Mutating a nanobody against a bacterial nucleotidyl transferase domain

The target is a bacterial polymerase nucleotidyl transferase domain-containing protein: MDKGLRGEPVIKEFKRRIEHRFPGELVRLLMFGSHARGEATADSDIDLLAVIRSEDWRRGDDIRDIGYELEIEHGLVLSTQVMSQQQYNGRKASGSTFLANVEREGIAV

The starting nanobody, numbered sequentially along its chain, is: QVQLQESGGGLVQPGGSLRLSCAASGSISSLNAVGWYRQPPGKQREWVATIFKSGRIKYADSVKGRFAISRDNAKNTVYLQMNDLKPEDTAVYYCNARYGNLRSWGQGTQVTVSS

A model of the two together, with the target as the first chain:
């Protein structure tokens, strides 16, 4: 969790804003990519996977917009993939290499 | 992948105005956000203004009241109206579009404010 995470205050604020605007929507928030591997540089994106309850793609857009507002405020990049729990389970069962990588290296945040 | 093409840059005197255009290679109504960034000489790129799909608009404090971002979905174009230009507004101005996690950048257009 705290293994040299860059932008941890921003990730905590992201989570807080999602929960405030959409209570109960966020099932999990995972960090992956270079930050999770301890390989991030100052210019590295923060890569996040948000697993949510809603099946509506518009909720995914709402969540990514919250992330973009934080990018503007903090001068960093929050790259957020959004999936419903149903999509997550289905893609995992179908052998998604993306989800295999996220599960191997990801950090719950 | 959307392609973006900026235009409208140029040389202008302090107090002058310019209108930048960002033409997209597809429907901008499907983009989550379109924004303007700028890179002053010798400095890091900085955010200027964004218009979201919902129509909500945000501005950097340094440009509030002087710049106005707008969108014309029929023309697939986003505009940045820049009024009361100052020497510190000199920069290469970049258009940025967001579609989900995809981020597309234009090549930039030079704005120079000099007496």
């Amino acid at each position: 969790m705290d293994k040299g995470l860059r932008g941890e205050p921003v990730i905590k604020e992201f989570k807080r804003r999602i929960e405030h605007r959409f209570p109960g929507e966020l099932v999990r928030l995972l960090m992956f990519g270079s930050h999770a591997r301890g390989e991030a540089t100052a210019d590295s994106d923060i890569d996040l996977l948000a697993v949510i309850r809603s099946e509506d793609w518009r909720r995914g857009d709402d969540i990514r917009d919250i992330g973009y507002e934080l990018e503007i405020e903090h001068g960093l990049v929050l790259s957020t993939q959004v999936m419903s729990q149903q999509q997550y389970n289905g893609r995992k069962a179908s052998g998604s290499t993306f989800l295999a990588n996220v599960e191997r290296e990801g950090i719950a945040v | 992948q959307v392609q973006l093409q900026e235009s409208g840059g140029g040389l202008v005197q302090p107090g002058g105005s310019l209108r930048l255009s960002c033409a997209a290679s597809g429907s901008i109504s499907s983009l989550n956000a379109v924004g303007w960034y700028r890179q002053p000489p010798g400095k890091q790129r900085e955010w200027v203004a964004t218009i979201f799909k919902s129509g909500r608009i945000k501005y950097a404090d340094s440009v509030k009241g002087r710049f106005a971002i707008s969108r014309d979905n029929a023309k697939n174009t986003v505009y940045l109206q820049m009024n009361d230009l100052k020497p510190e507004d000199t920069a290469v101005y970049y258009c940025n579009a967001r579609y989900g996690n995809l981020r597309s950048w234009g090549q930039g257009t030079q704005v120079t404010v000099s007496s």

All structures and binding outcomes here come from a model, and none has been measured.

The first design carries N101S in CDR3, and it is predicted to be damaging. The nanobody's Asn101 hydrogen bonds to the backbone of Thr80, on a target strand, whereas the shorter serine only grazes neighbouring Ser79. Elsewhere, nanobody Lys53 gains a salt bridge to target Asp61, and nanobody Thr50 loses its hydrogen bond to target Tyr68. The starting sequence remains the incumbent, meaning the best design so far.

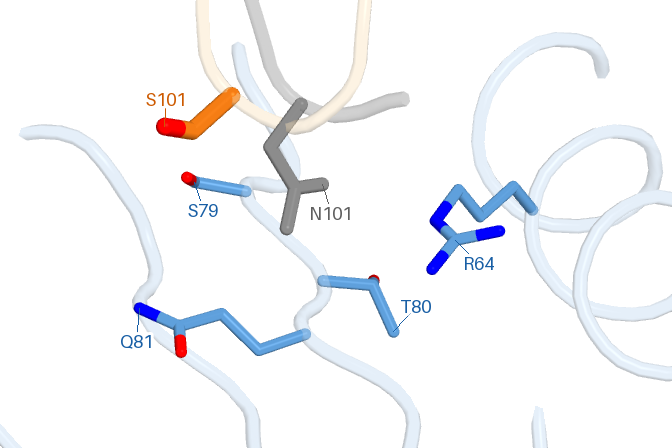
N101S beside target Ser79 and Thr80, with the old side chain in gray, the new one in orange and target residues in blue. Here and below, any dashes link polar atoms that lie close in one sampled model; a bond that most other predictions lack is treated as absent in the text.

R56S, in CDR2, is predicted to be tolerated. Arg56 forms a salt bridge with Glu69 on a target helix, and serine makes no lasting contact. The bridge seems to be worth little, as is common when water competes for both charges. The incumbent is unchanged.

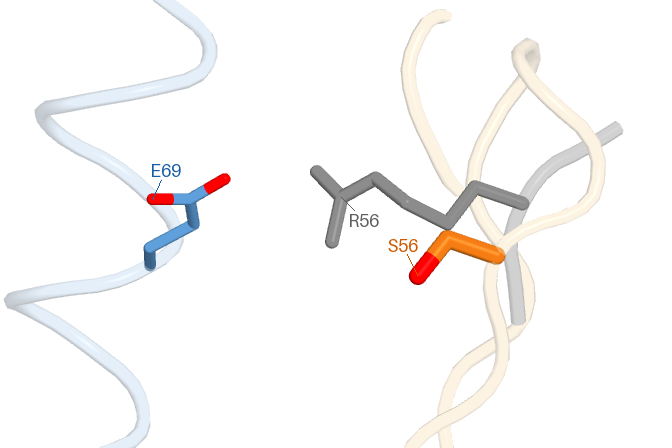
R56S near target Glu69.

With A33L+G100F, the modelled interface improves. In CDR1, Leu33 rests against target Tyr68, as alanine did. In CDR3, Gly100 hardly reaches target Arg64, but Phe100 packs against it and hydrogen bonds to Tyr68 through its own backbone. Nanobody Asn32 and Asn101 gain packing on Tyr68 and Ser79 respectively, and Lys53 pairs with Asp61, while nanobody Tyr37 and Thr50 lose interactions with Tyr68. The larger side chains plausibly bury more surface, though neither can be credited alone. This design becomes the incumbent.

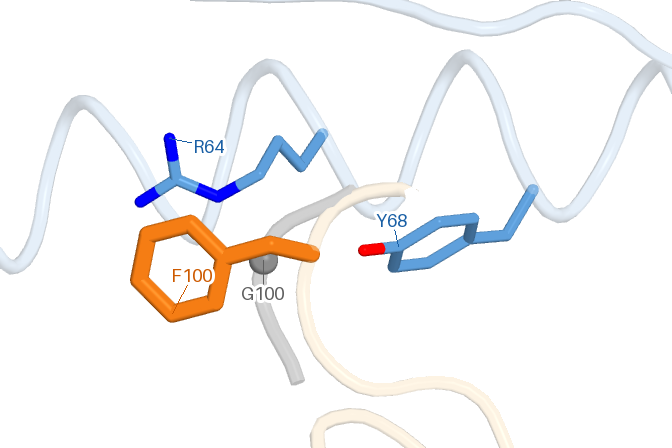
G100F with target Arg64 and Tyr68.

N32S, in CDR1, gives a predicted loss. Like asparagine, serine both packs on and hydrogen bonds to target Tyr68, and nanobody Arg98 even adds a hydrogen bond to the backbone of target Leu78. The contacts do not explain the loss, and Asn32 stays.

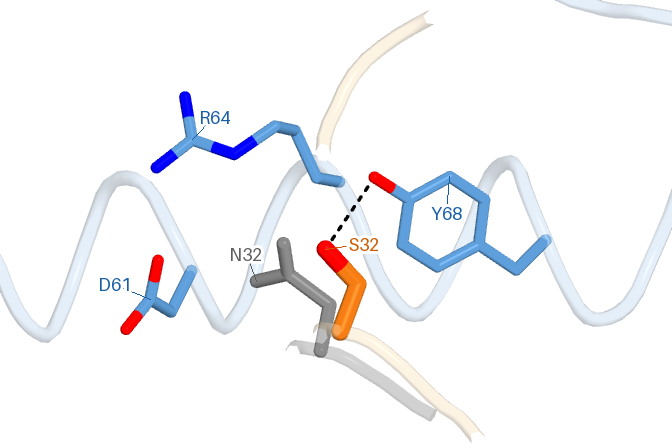
N32S among target Asp61, Arg64 and Tyr68.

R98K, in CDR3, is expected to reduce affinity sharply. Lysine retains arginine's packing on target Tyr68 and its salt bridge to Glu71. However, Phe100 loses its backbone hydrogen bond and Asn101 its packing on Ser79, even as CDR2 picks up some contacts. Arginine's broad, flat guanidinium group may hold CDR3 in place in a way that charge alone cannot. The mutation is dropped.

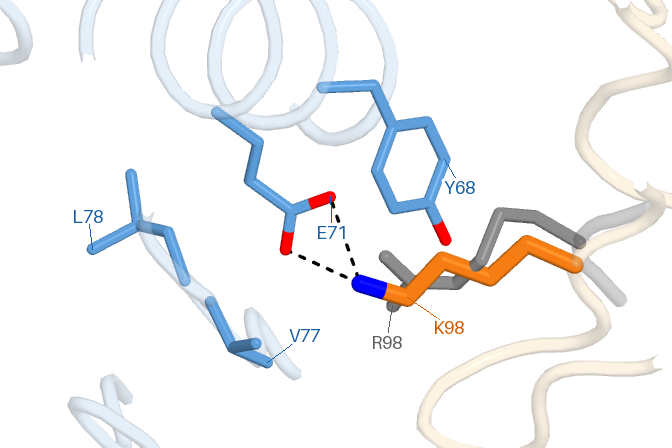
R98K with target Tyr68 and Glu71.

The design with N32L is expected to be a much weaker binder. Asn32 donates or accepts a hydrogen bond at target Tyr68 while lying against it. Leucine is similar in size but has no polar side-chain atoms, and the model can no longer place the nanobody reliably. The amide probably matters, so the incumbent keeps it.

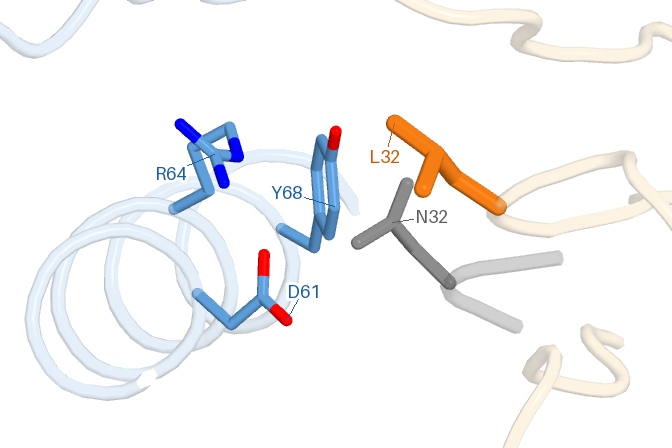
N32L near target Asp61, Arg64 and Tyr68.

F52Q+R98H brings a large predicted loss. In the incumbent, Phe52 of CDR2 lies across target Asp65 and Tyr68, and Arg98 engages Tyr68 and Glu71. Glutamine gives up an aromatic face, while histidine is shorter than arginine and mostly uncharged. No trustworthy pose emerges, so the damage cannot be apportioned, and both are discarded.

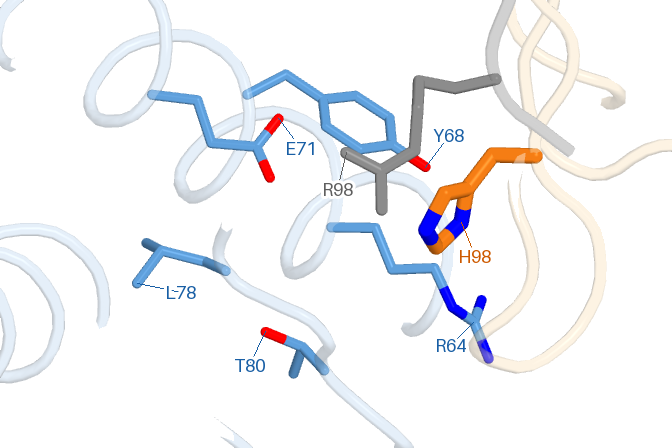
R98H with target Tyr68, Glu71 and Leu78.

For N101D, the modelled interface deteriorates. Asn101 packs on target Ser79 and hydrogen bonds to the Thr80 backbone, and aspartate exchanges both for a hydrogen bond to Ser79. A carboxylate is costly to strip of water, which may make it a poor fit against this strand. The incumbent stands.

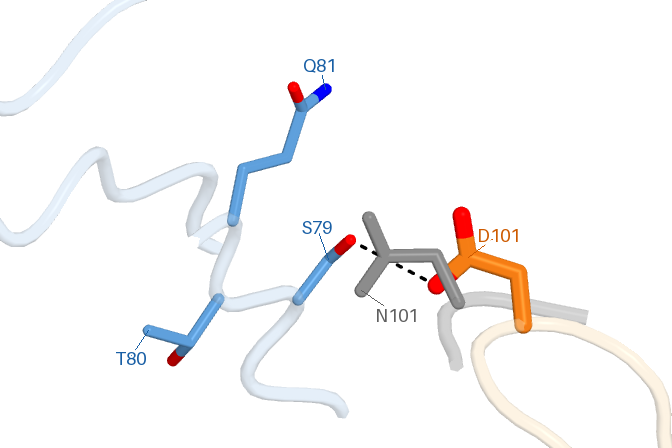
N101D beside target Ser79, Thr80 and Gln81.

T50Y+F52N, both in CDR2, is predicted to be damaging. Thr50 only brushes target Ile72, whereas Tyr50 packs on Glu69 and Ile72 and hydrogen bonds to Glu73. Asn52 keeps phenylalanine's contact with Asp65 and bonds to Glu69, but leaves Tyr68. The pose shifts: nanobody Leu33 and Tyr37 reach Ile72, CDR3 loses packing on Ser79 and Val77, and nanobody Lys58 approaches the like-charged target Arg17. The new local contacts apparently fail to pay for that displacement, and the pair is not kept.

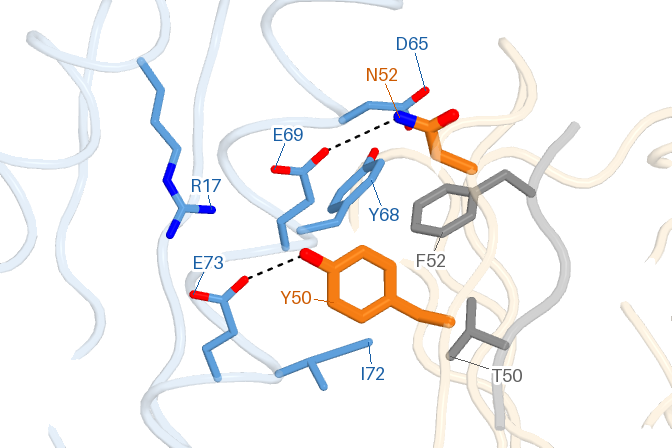
T50Y+F52N with target Asp65, Tyr68, Glu69, Ile72 and Glu73.

N101V is expected to enhance affinity greatly. Valine keeps the packing on target Ser79 and gives up the hydrogen bond to Thr80, while nanobody Phe52 loses contact with Tyr68. The contacts alone do not account for the gain. Valine is nonpolar and favors extended backbones, so it may settle against the strand more easily than asparagine, serine or aspartate. Because valine lacks the Thr80 bond too, its absence cannot by itself explain the earlier losses here. The incumbent is now A33L+G100F+N101V.

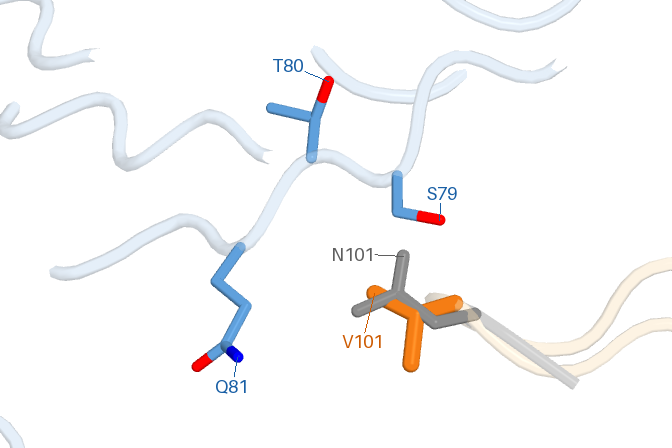
N101V beside target Ser79, Thr80 and Gln81.

F100L leaves predicted affinity about the same. Leucine reproduces both the packing on target Arg64 and the backbone hydrogen bond to Tyr68. This suggests that a sizeable hydrophobic side chain is enough, with no need for a ring. Phe100 remains in the incumbent.

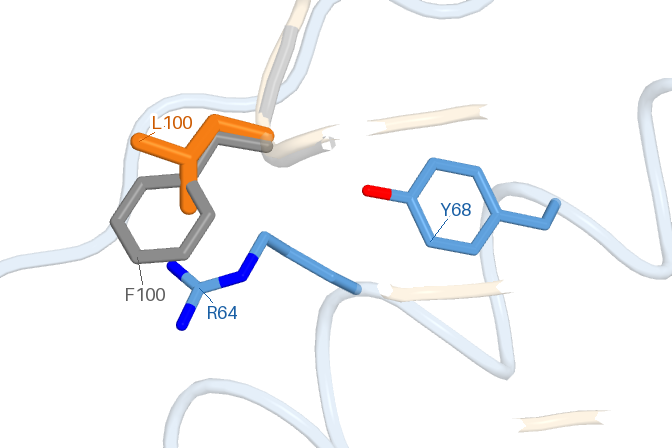
F100L with target Arg64 and Tyr68.

R98S is predicted to be severely damaging. Serine has neither the length of Arg98 for covering target Tyr68 nor its charge for pairing with Glu71, and the model finds no convincing binding mode. This supports an anchoring role for the arginine, which is retained.

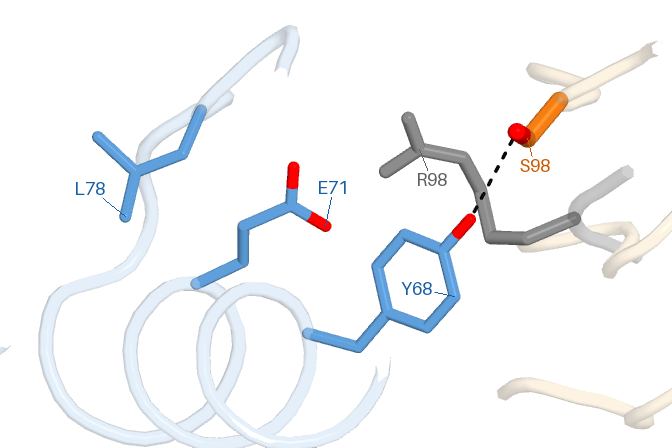
R98S near target Tyr68, Glu71 and Leu78.

With N32A, the modelled interface deteriorates markedly. In the present incumbent, Asn32 hydrogen bonds to both Asp61 and Tyr68 of the target and also packs on Tyr68. Alanine preserves only the packing. As with leucine, removing the polar group seems costly, and the mutation is set aside.

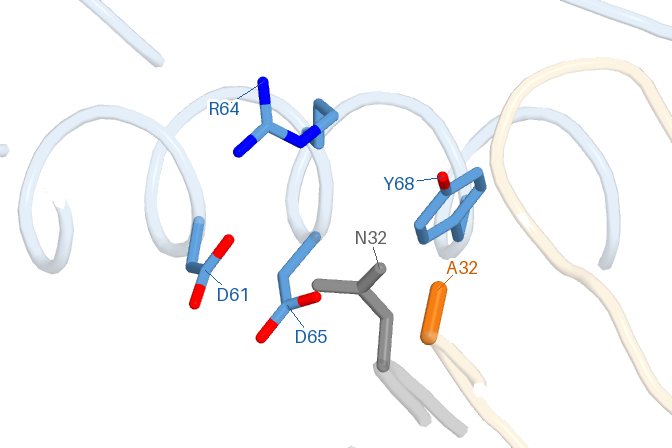
N32A among target Asp61, Arg64, Asp65 and Tyr68.

T50L+F52R is expected to make a far weaker binder. Before the change, Thr50 sits just within reach of target Ile72, and Phe52 packs on Asp65 and Glu69. An arginine might seem a natural partner for those two acids, yet the pair leaves the nanobody without a reliable pose. Crowding by leucine or loss of the ring could be responsible. Neither mutation goes forward.

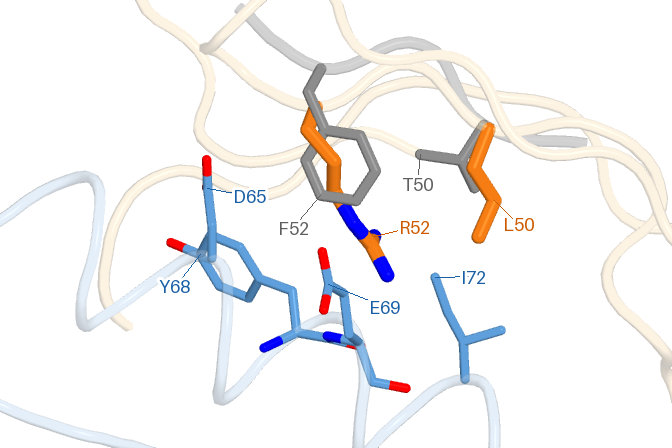
T50L+F52R laid onto the earlier design's pose, with target Asp65, Tyr68, Glu69 and Ile72.

R56W produces a large predicted loss. The salt bridge to target Glu69 disappears, and tryptophan finds no stable contact. Nanobody Phe52 trades Asp65 for Tyr68, Thr50 packs on Ile72, and Arg103 pairs with target Asp45. Since serine gave up the same bridge harmlessly, the likelier cause is the bulky indole disturbing CDR2. Arg56 stays.

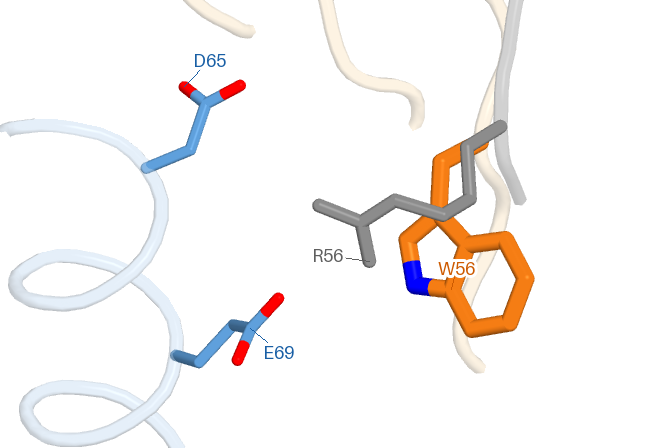
R56W near target Asp65 and Glu69.

R98Y+F100V is expected to reduce affinity drastically. The incumbent's Arg98 holds target Tyr68 and Glu71, while Phe100 covers Arg64 and bonds to Tyr68. Tyrosine cannot form the salt bridge, valine offers less surface, and the resulting pose is too uncertain to interpret. The other results at position 98 suggest that replacing arginine could suffice, so valine at 100 cannot be judged. The pair is rejected.

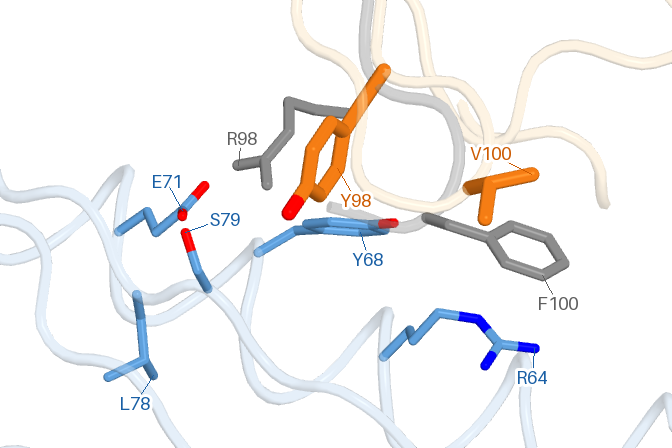
R98Y+F100V laid onto the earlier design's pose, with target Arg64, Tyr68 and Glu71.

For R98K+R103K, both in CDR3, the predicted loss is large. Arg98 lies on target Tyr68 and pairs with Glu71, and Arg103 packs on Val77 of the strand. Two lysines conserve the charge but yield no dependable pose. R98K alone was already very damaging in an earlier incumbent, so this says little about position 103. Both arginines are kept.

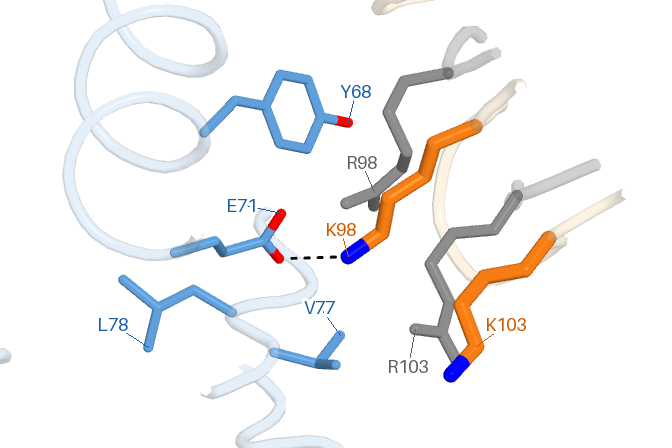
R98K+R103K with target Tyr68, Glu71, Val77 and Leu78.

N32S, now made in the incumbent carrying Val101, is predicted to be strongly damaging. Serine again maintains the hydrogen bond and packing at target Tyr68, but lacks asparagine's bond to Asp61, probably being too short to span both. That may explain why the penalty is larger this time, though not the earlier loss itself. The incumbent holds.

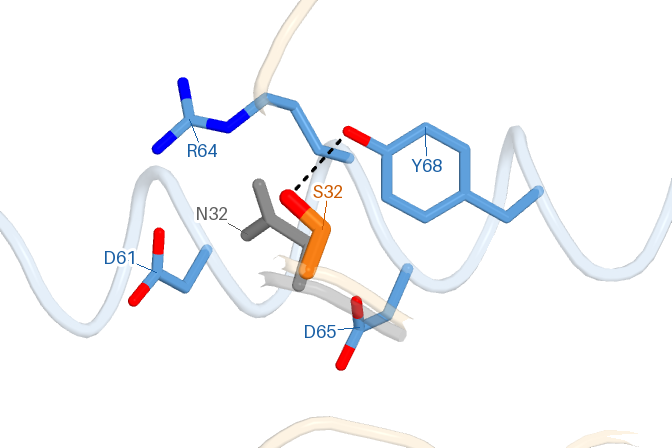
N32S among target Asp61, Arg64, Asp65 and Tyr68.

R56K is predicted to be tolerated. Lysine takes over the salt bridge to target Glu69, and nanobody Phe52 regains packing on Tyr68. The exchange that is so costly at position 98 makes little difference here, consistent with a peripheral role. With no clear gain, the incumbent keeps Arg56.

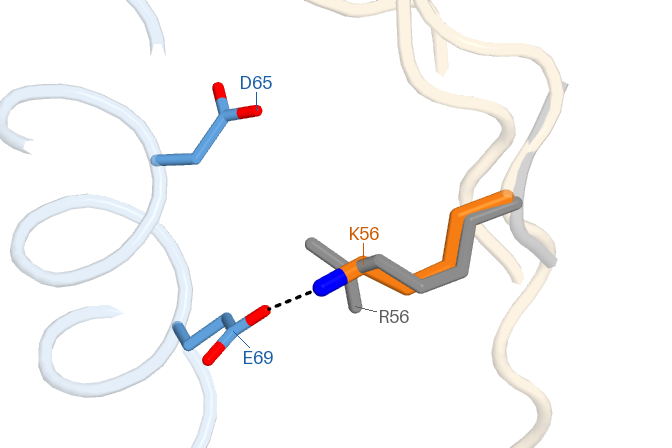
R56K near target Asp65 and Glu69.

The best design overall is A33L+G100F+N101V, which has a confidently modelled interface and is expected to be a much stronger binder than the starting nanobody: QVQLQESGGGLVQPGGSLRLSCAASGSISSLNLVGWYRQPPGKQREWVATIFKSGRIKYADSVKGRFAISRDNAKNTVYLQMNDLKPEDTAVYYCNARYFVLRSWGQGTQVTVSS

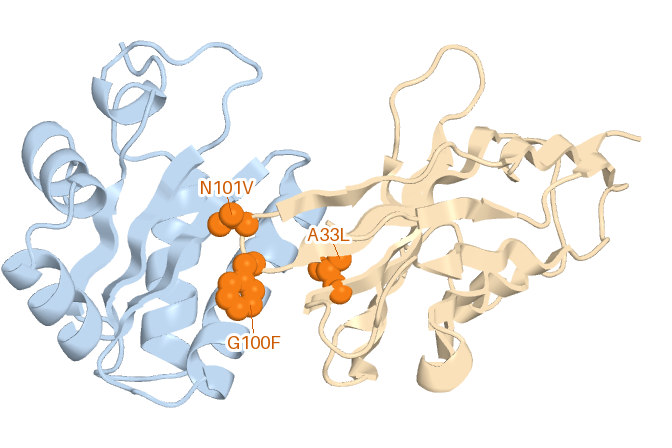
The whole final complex, with the target in pale blue, the nanobody in pale orange and the side chains that differ from the start as orange spheres.

The predictions favor a binder that surrounds the target's helical Tyr68 and extends CDR3 onto the nearby strand. Two nanobody residues appear to carry the interface: Asn32, whose amide links target Asp61 and Tyr68, and Arg98, which packs on Tyr68 and pairs with Glu71. Every design that replaces either is predicted to be weaker, even with a polar serine at 32 or a charged lysine at 98.

Around them, the predictions favor nonpolar packing: valine at 101 against target Ser79, and phenylalanine or leucine at 100 against Arg64, alongside leucine at 33 on Tyr68, whose separate contribution is unknown. Nanobody Phe52 on the helix, Thr50 beside it and Arg103 on target Val77 are best retained, although they were changed only in pairs. Nanobody Trp47 on target Ile72 and Lys53 opposite Asp61 complete the interface but are untested, and position 56 accepts arginine, lysine or serine. The modelled outcomes argue against tryptophan at 56, serine or aspartate at 101, and added CDR2 contacts that come at the expense of CDR3's hold on the strand.